Student: How can a small helical protein grip a surface that mixes greasy side chains, charges and exposed backbone? The target is an RNA pyrophosphohydrolase from Micromonosporaceae: MALERIVLVALVDRSGAVLLRNRDERSTTRPDRWSLPGGGAQPKESPEQAAVRIVAEQTGLTISPELRMAWRGRLPDPVAEVYLFATATTATVADIPSDPVPGAIRRRGDYFLEFVPGPDVLSGRSFTPASGYVLGDFLSSMHYRELAARIDPYEIA

The starting binder is a 65-residue minibinder: MSFEEIVALFEREIREHLEENDGSITPSDLFRIYFLVLQKVEDSIDDEVYNRLFAFFREEFRRLQ

Computed backbone of the complex, before any changes:
């Protein structure tokens, strides 16, 4: 049996907020399950190619294929190879194409999208298991701190 | 698995973490361990047990902070 390859992407904005998805509560019996943008890599895709495609499909944002891997490992039951990429973004909620919905920040299909400040990510939220696991590791990492603290002094708004 | 059995599994993972990390555990470690345990069991539990586990975890997370 071929090992499933799962790709997750942490997009970190200038304030250290992480882009998360939450599934529409009307469509699940286990509501409030947050996740990173993510999904399965296709058989002929590299993990980096899958990251770019998944982010484009799920958020409408374009990211560079030159991605830094933040975490890689196998998670128990089912056994899958999981890749976490993390990258800075200059995008804001306004850059995310959205279905028209009352009061929602951004909606794409069955998901709401939100940049969640780093200190708030771990507070009171439930996650899909892969996203929860890698976020617990990533948010305490030097990689996250470097992304959250980086302001390119030569980048002019 | 019953709720009590899953809590026992979670507590075992915590003890193993503490042994490997000089008695130290952070809120991020607790989050990671909870989702590791959840990944092992979520397909074998009903929504009632799932929601009890989440409530249990939120209280443990609160105490650590």
């Amino acid at each position: 049996m071929a090992l499933e390859r799962i790709v997750l992407v942490a997009l970190v904005d200038r304030s250290g907020a992480v882009l998360l998805r939450n599934r529409d509560e009307r469509s699940t019996t286990r509501p409030d399950r947050w996740s990173l943008p993510g999904g399965g890599a296709q058989p002929k895709e590299s993990p980096e190619q899958a990251a770019v495609r998944i982010v484009a499909e799920q958020t409408g944002l374009t990211i560079s294929p030159e991605l830094r891997m933040a975490w890689r490992g196998r998670l128990p039951d089912p056994v899958a190879e999981v890749y976490l990429f993390a990258t800075a973004t200059t995008a804001t909620v306004a850059d995310i194409p959205s279905d028209p919905v009352p009061g929602a920040i951004r909606r794409r299909g069955d998901y709401f999208l939100e940049f969640v400040p780093g200190p708030d990510v771990l507070s009171g939220r439930s996650f899909t298991p892969a996203s929860g696991y890698v976020l617990g590791d990533f948010l305490s990492s030097m990689h996250y701190r470097e992304l959250a603290a980086r302001i390119d002094p030569y980048e002019i708004a | 698995m019953s709720f009590e059995e899953i809590v026992a599994l979670f507590e075992r993972e915590i003890r193993e973490h503490l042994e490997e990390n000089d008695g130290s555990i952070t809120p991020s470690d607790l989050f990671r361990i909870y989702f590791l345990v959840l990944q092992k069991v979520e397909d074998s539990i009903d929504d009632e047990v799932y929601n009890r586990l989440f409530a249990f975890f939120r209280e443990e997370f609160r105490r650590l902070q």

Tutor: It must repay the cost of displacing water, through close nonpolar contact and well-matched polar groups. All structures and binding effects here come from prediction, not laboratory measurement. Each trial mutates the reference, meaning the best binder so far.

Student: What does p.Ser28Asn + p.Gln39Trp + p.Ile45Leu do?

Tutor: It is predicted to be strongly beneficial and becomes the reference. The start has no reliable placement. Now Trp39, on the binder's second helix, nestles among target Ile6, Leu75, Pro78, Ala80 and Pro129, hydrogen-bonding to the backbone at Pro76 and Pro78. Asn28 bonds to target Gly136's backbone, and the loop backbone at Leu45 to target Arg30. Their separate contributions are unresolved.

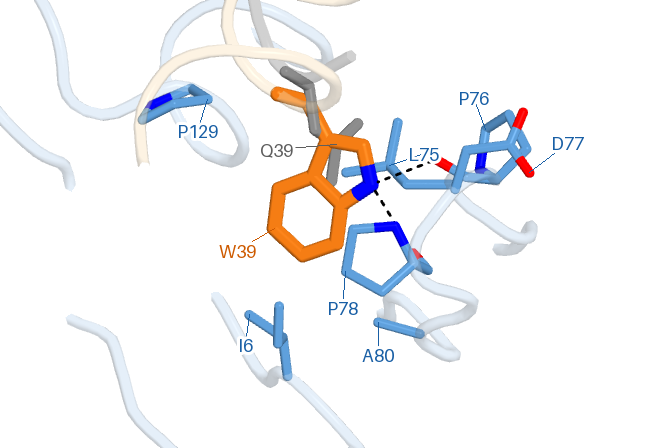
Close-up of p.Gln39Trp near target Ile6, Leu75 and Pro129, with the old side chain gray, the new one orange and target residues blue. These views use one predicted model apiece and draw its polar contacts as dashes; the discussion ignores those that don't recur across predictions.

Student: And p.Trp39Leu?

Tutor: It is predicted to destabilize the complex greatly. Leucine touches target Leu75, Pro76 and Pro129 but loses Ile6, Pro78, Ala80 and the hydrogen bonds. Tryptophan's reach and ring NH probably both matter.

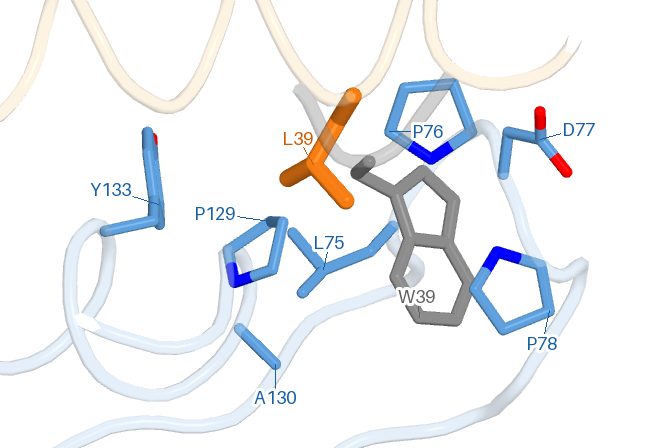
Position 39 in p.Trp39Leu, with target Leu75, Pro76 and Pro129.

Student: What about p.Phe31Asp + p.Phe54Asn?

Tutor: The pair is predicted to be harmful. Phe31 lies against target Leu122, Phe127 and Gly132, and Phe54, on the third helix, against target Arg125 and Ser126. Their polar replacements only graze the surface, and a new salt bridge from binder Arg58 to target Asp32 apparently cannot compensate.

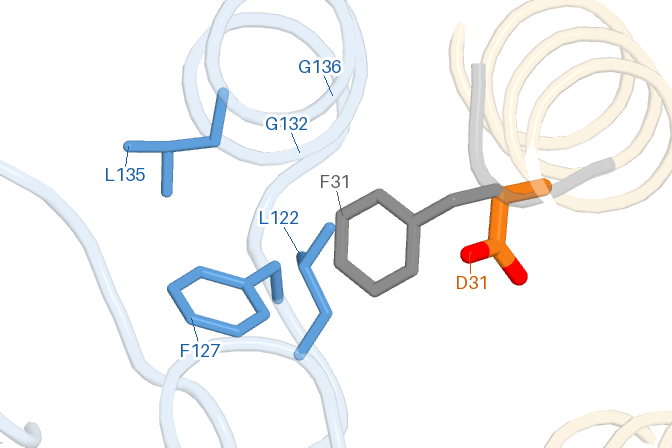
The p.Phe31Asp site beside target Leu122, Phe127 and Gly132.

Student: How does p.Phe35Gly + p.Phe61His fare?

Tutor: It is predicted to be deleterious. Glycine removes the ring covering target Phe127, Pro129, Gly132 and Tyr133, and may loosen the helix. Histidine largely gives up Phe61's contact with target Leu122. Either could be responsible.

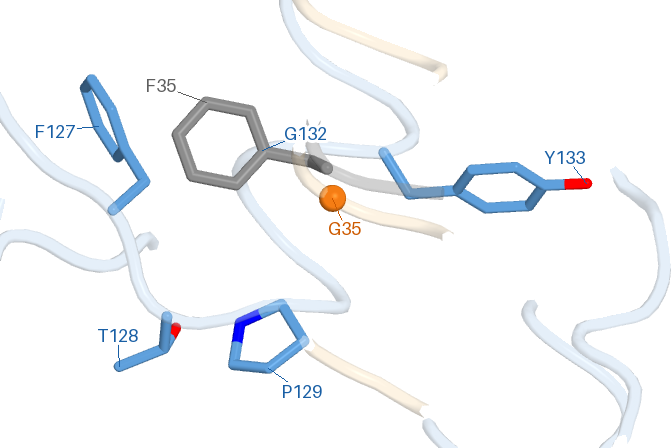
A view of p.Phe35Gly with target Phe127, Pro129 and Tyr133.

Student: And p.Phe35Tyr?

Tutor: This is predicted to stabilize the complex substantially and becomes the reference. The ring keeps its neighbors and adds a hydrogen bond to target Phe127's backbone, presumably through the hydroxyl. That suits a nonpolar patch edged by exposed backbone.

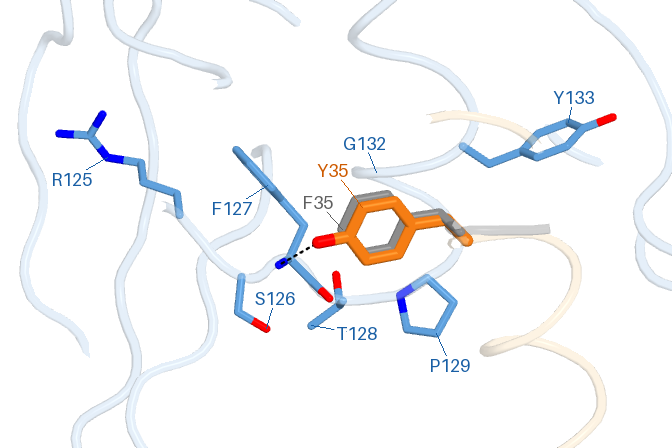
Position 35 in p.Phe35Tyr, near target Phe127, Pro129 and Tyr133.

Student: What happens with p.Glu42Asp + p.Asp46Ile?

Tutor: They are predicted to be very harmful. Glu42 forms a salt bridge with target Arg33, a backbone bond to Arg30 and a contact with Pro129. Aspartate holds none, perhaps being too short. Loop position 46 stays peripheral, while binder Leu45, Asp47 and Tyr50 lose interactions with target Arg30.

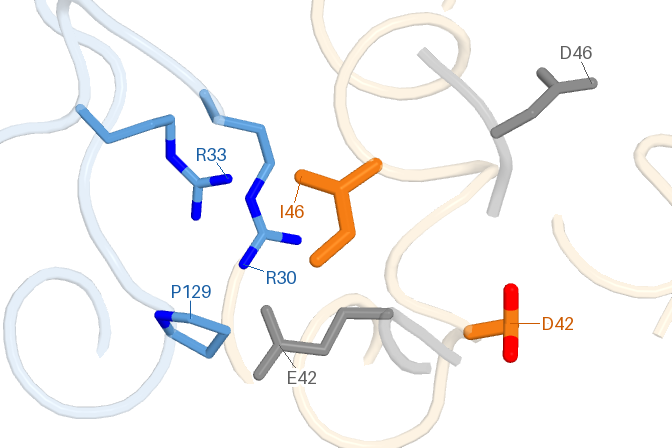
Close-up of p.Glu42Asp + p.Asp46Ile with target Arg30, Arg33 and Pro129.

Student: What about p.Asn28Lys + p.Trp39Phe?

Tutor: A strongly deleterious effect is predicted. Lysine forfeits Asn28's hydrogen bonds to target Gly136 and Ser140. Phenylalanine stays against target Leu75, Pro78 and Pro129, but misses Ile6 and Ala80 and has no ring NH to donate.

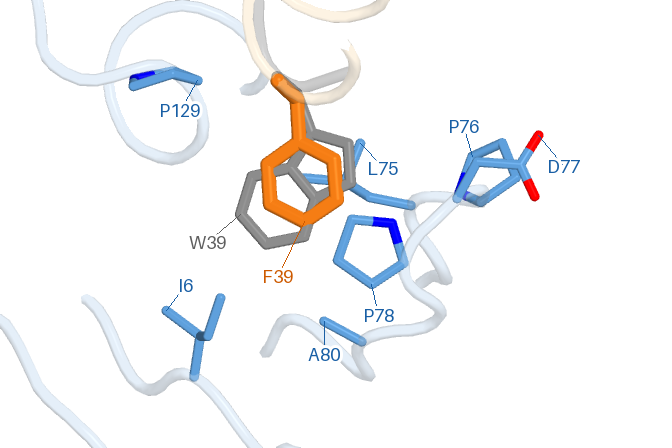
The p.Trp39Phe site among target Ile6, Leu75, Pro78 and Ala80.

Student: And p.Phe31Ile + p.Trp39Lys?

Tutor: These are predicted to be severely harmful, leaving the binder without a reliable placement. Putting charge into tryptophan's nonpolar pocket is a plausible cause, though isoleucine also replaces the ring facing target Leu122 and Phe127.

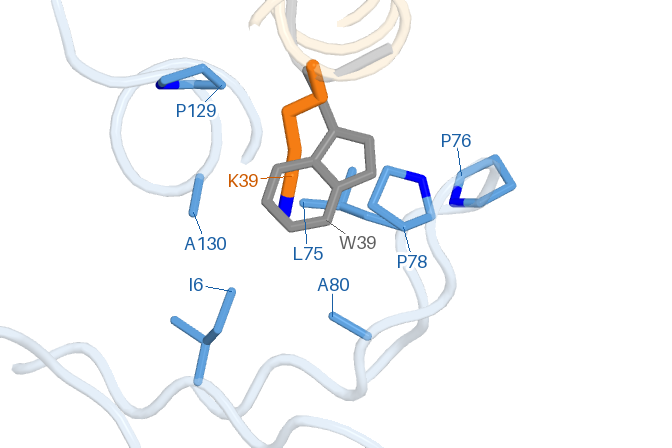
The p.Trp39Lys variant overlaid on the reference pose, near target Ile6, Leu75 and Pro129.

Student: How about p.Leu36Asn + p.Trp39Phe?

Tutor: The combination is predicted to destabilize the complex markedly. Asn36 keeps target Tyr133 but loses Pro76, and Phe39 again lacks tryptophan's reach and hydrogen bonding. Binder Asn28 also releases target Gly136 and Ser140.

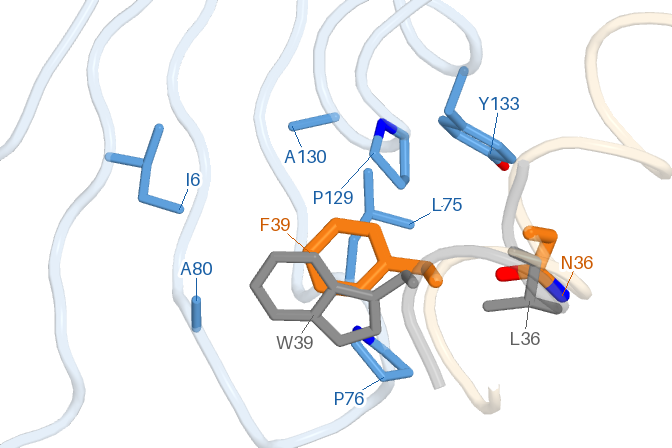
A view of p.Leu36Asn + p.Trp39Phe with target Leu75, Pro76 and Tyr133.

Student: What does p.Arg32Lys + p.Trp39Met + p.Arg58Ser do?

Tutor: It is predicted to be deleterious. Lys32 preserves the salt bridge to target Asp137, and position 58 has little contact to lose. That points toward methionine, which touches target Leu75 and Pro129 but abandons Ile6, Ala80 and the backbone bonds.

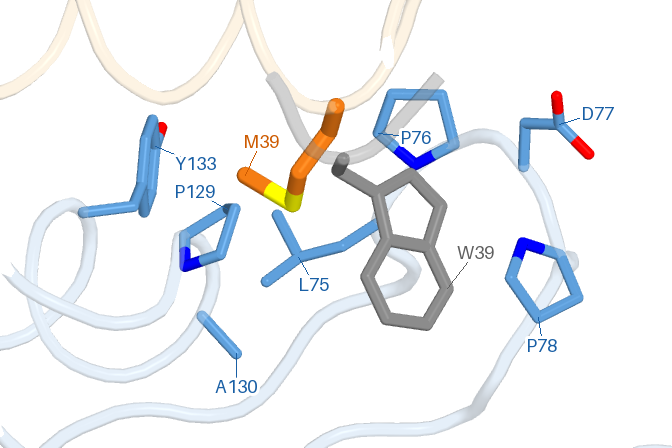
Position 39 in p.Trp39Met, beside target Leu75, Pro76 and Pro129.

Student: And p.Tyr50Phe + p.Arg58Gln?

Tutor: This third-helix pair is predicted to be helpful and becomes the reference. Without the hydroxyl, ring 50 loses its bond to target Ser126 and rests against Arg30 and Pro31 instead of Arg30 and Arg33. Gln58 skims target Gly124 and Arg125, while binder Asn51 gains a bond to target Thr29. Removing positive charge near target arginines may help, but neither mutation is isolated.

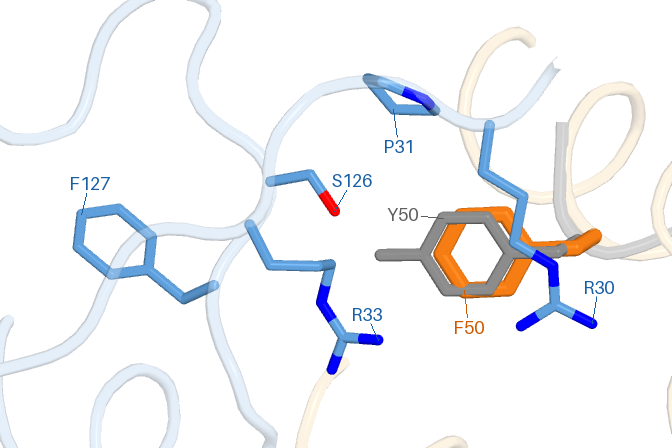
Close-up of p.Tyr50Phe with target Arg30, Pro31 and Ser126.

Student: What about p.Phe31Ala + p.Leu45Met?

Tutor: They are predicted to be beneficial and form the new reference. Alanine retains only target Leu122, and Met45 keeps the backbone bond to target Arg30. Binder Tyr35 and Gln58 gain bonds to the target backbone at Arg125 and Leu122 respectively, although binder Arg32 loses its salt bridge. Less bulk at 31 may let the helices settle differently, but methionine could contribute too.

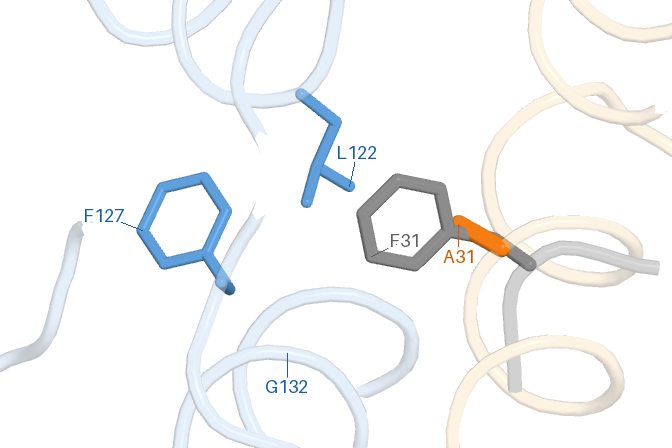
The p.Phe31Ala site near target Leu122, Phe127 and Gly132.

Student: And p.Asn51Asp?

Tutor: It is predicted to be neutral, so the reference stays. The bond to target Thr29's backbone disappears, apparently at little cost, perhaps because water offers similar bonding.

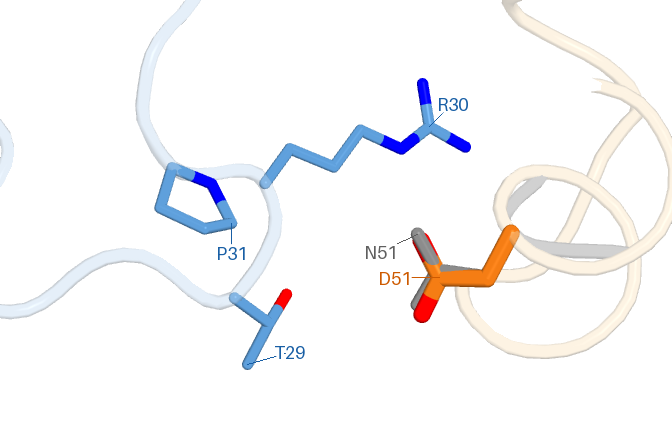
A view of p.Asn51Asp with target Thr29, Arg30 and Pro31.

Student: How does p.Asp22Gly + p.Lys40Gln fare?

Tutor: It is predicted to be harmless, without earning adoption. Loop position 22 makes no lasting target contact, and either side chain at 40 merely brushes target Pro76 and Asp77.

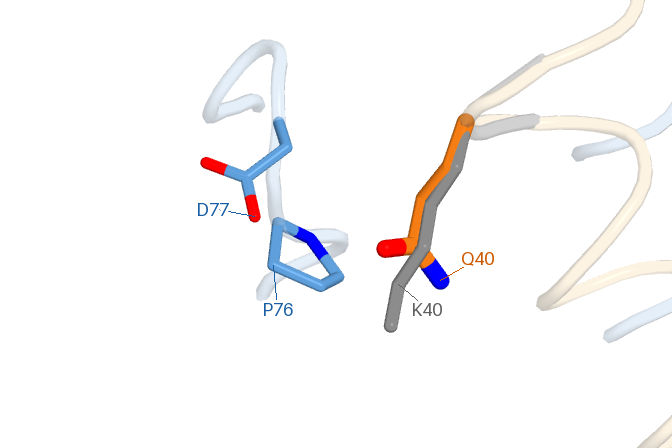
Position 40 in p.Lys40Gln, beside target Pro76 and Asp77.

Student: What about p.Arg32Lys + p.Asn51Glu + p.Phe61Tyr?

Tutor: The predicted effect is neutral, leaving the reference unchanged. Lys32 restores the salt bridge to target Asp137, Glu51 loses target Thr29, and Tyr61 keeps target Leu122 and Ser123. These changes may cancel or each matter little.

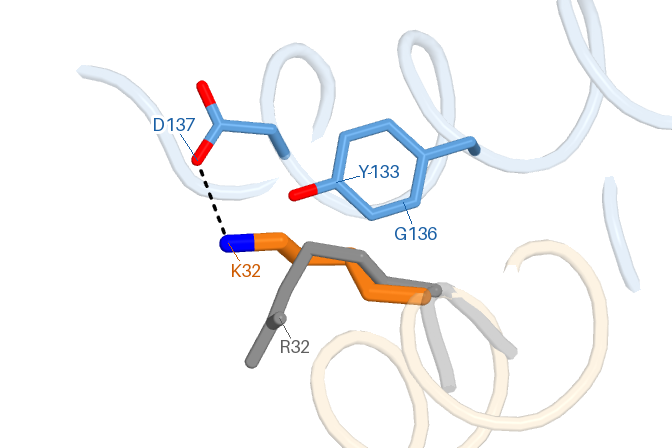
Close-up of p.Arg32Lys with target Tyr133, Gly136 and Asp137.

Student: And p.Tyr35Leu + p.Glu42Asp + p.Phe50Trp?

Tutor: These are predicted to be highly deleterious, and no dependable binding arrangement emerges. Leucine cannot supply tyrosine's hydrogen bonds, aspartate may fall short of target Arg33, and tryptophan could crowd target Arg30 and Pro31. The causes cannot be separated.

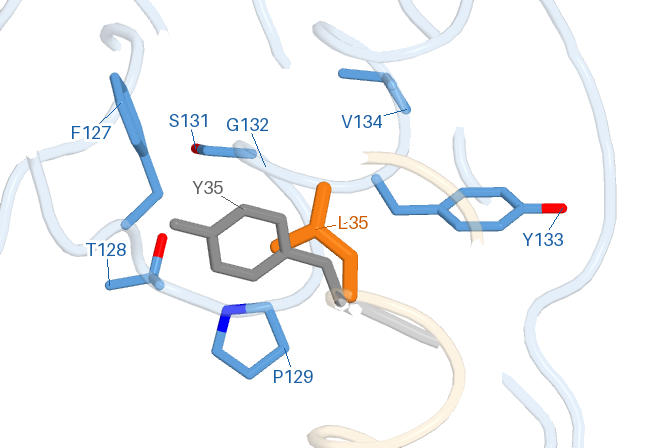
The p.Tyr35Leu variant overlaid on the reference pose, near target Phe127, Pro129 and Tyr133.

Student: What does p.Leu36Ile do?

Tutor: It is predicted to be harmless, and the reference stands. Isoleucine, similarly sized and nonpolar, maintains contact with target Pro76 and Tyr133.

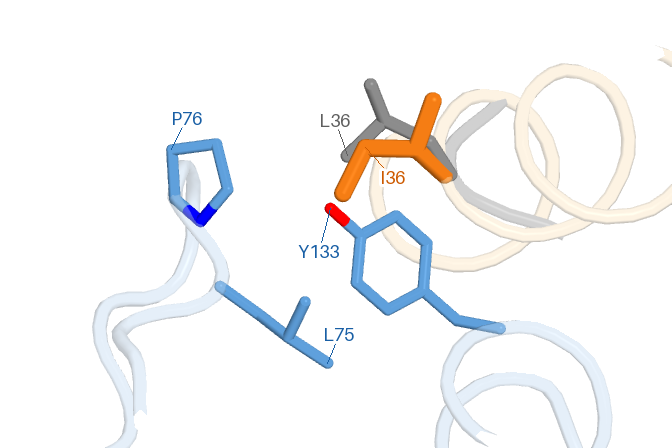
The p.Leu36Ile site beside target Leu75, Pro76 and Tyr133.

Student: And p.Ala31Glu + p.Leu36Ile + p.Phe61Tyr?

Tutor: This is predicted to destabilize the complex greatly. Ile36 keeps its contacts and Glu31 still touches target Leu122, but Tyr61 disengages, and the bonds from binder Tyr35 to target Arg125 and binder Gln58 to target Leu122 vanish. Since Ile36 and Tyr61 each appear in neutral trials, the likeliest cause is glutamate's charge against a nonpolar surface.

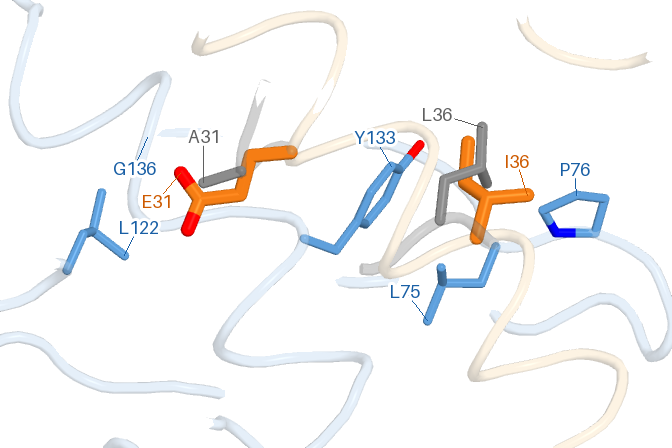
A view of p.Ala31Glu + p.Leu36Ile with target Pro76, Leu122 and Tyr133.

Student: Which design is best overall?

Tutor: The reference carrying p.Ser28Asn + p.Phe31Ala + p.Phe35Tyr + p.Gln39Trp + p.Leu45Met + p.Tyr50Phe + p.Arg58Gln, where the methionine descends from the original Ile45. It is predicted to be far better than the start, with a confidently modelled interface: MSFEEIVALFEREIREHLEENDGSITPNDLARIYYLVLWKVEDSMDDEVFNRLFAFFQEEFRRLQ

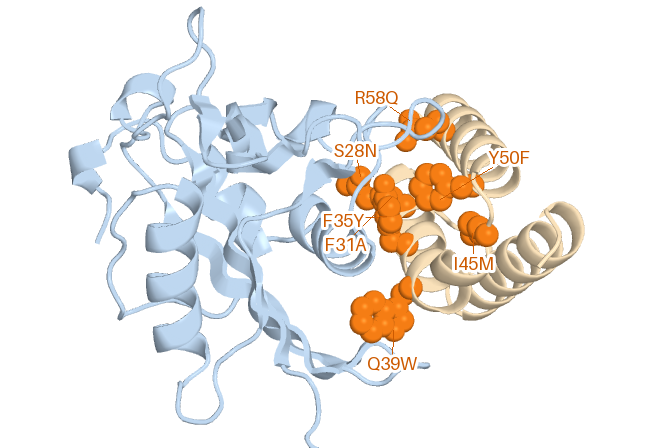
The whole final complex, with the target pale blue, the binder pale orange and side chains differing from the start as orange spheres.

Student: So what does this target want?

Tutor: The predictions most clearly favor two second-helix aromatics that combine nonpolar contact with hydrogen bonds to target backbone: Trp39 in the pocket around Ile6, Leu75 and Ala80, and Tyr35 across Phe127, Pro129 and Tyr133.

With less certainty, they favor binder Glu42 reaching target Arg33, Asn28 bonding to target Ser140, alanine at 31, and leucine or isoleucine at 36. On the third helix, the favored design sets Phe50 and Phe54 against target Pro31 and bonds Gln58 to target backbone. Binder positions 22, 40 and 51 appear tolerant.

The predictions argue against replacing Trp39, removing the ring at 35, shortening Glu42 or putting an acid at 31.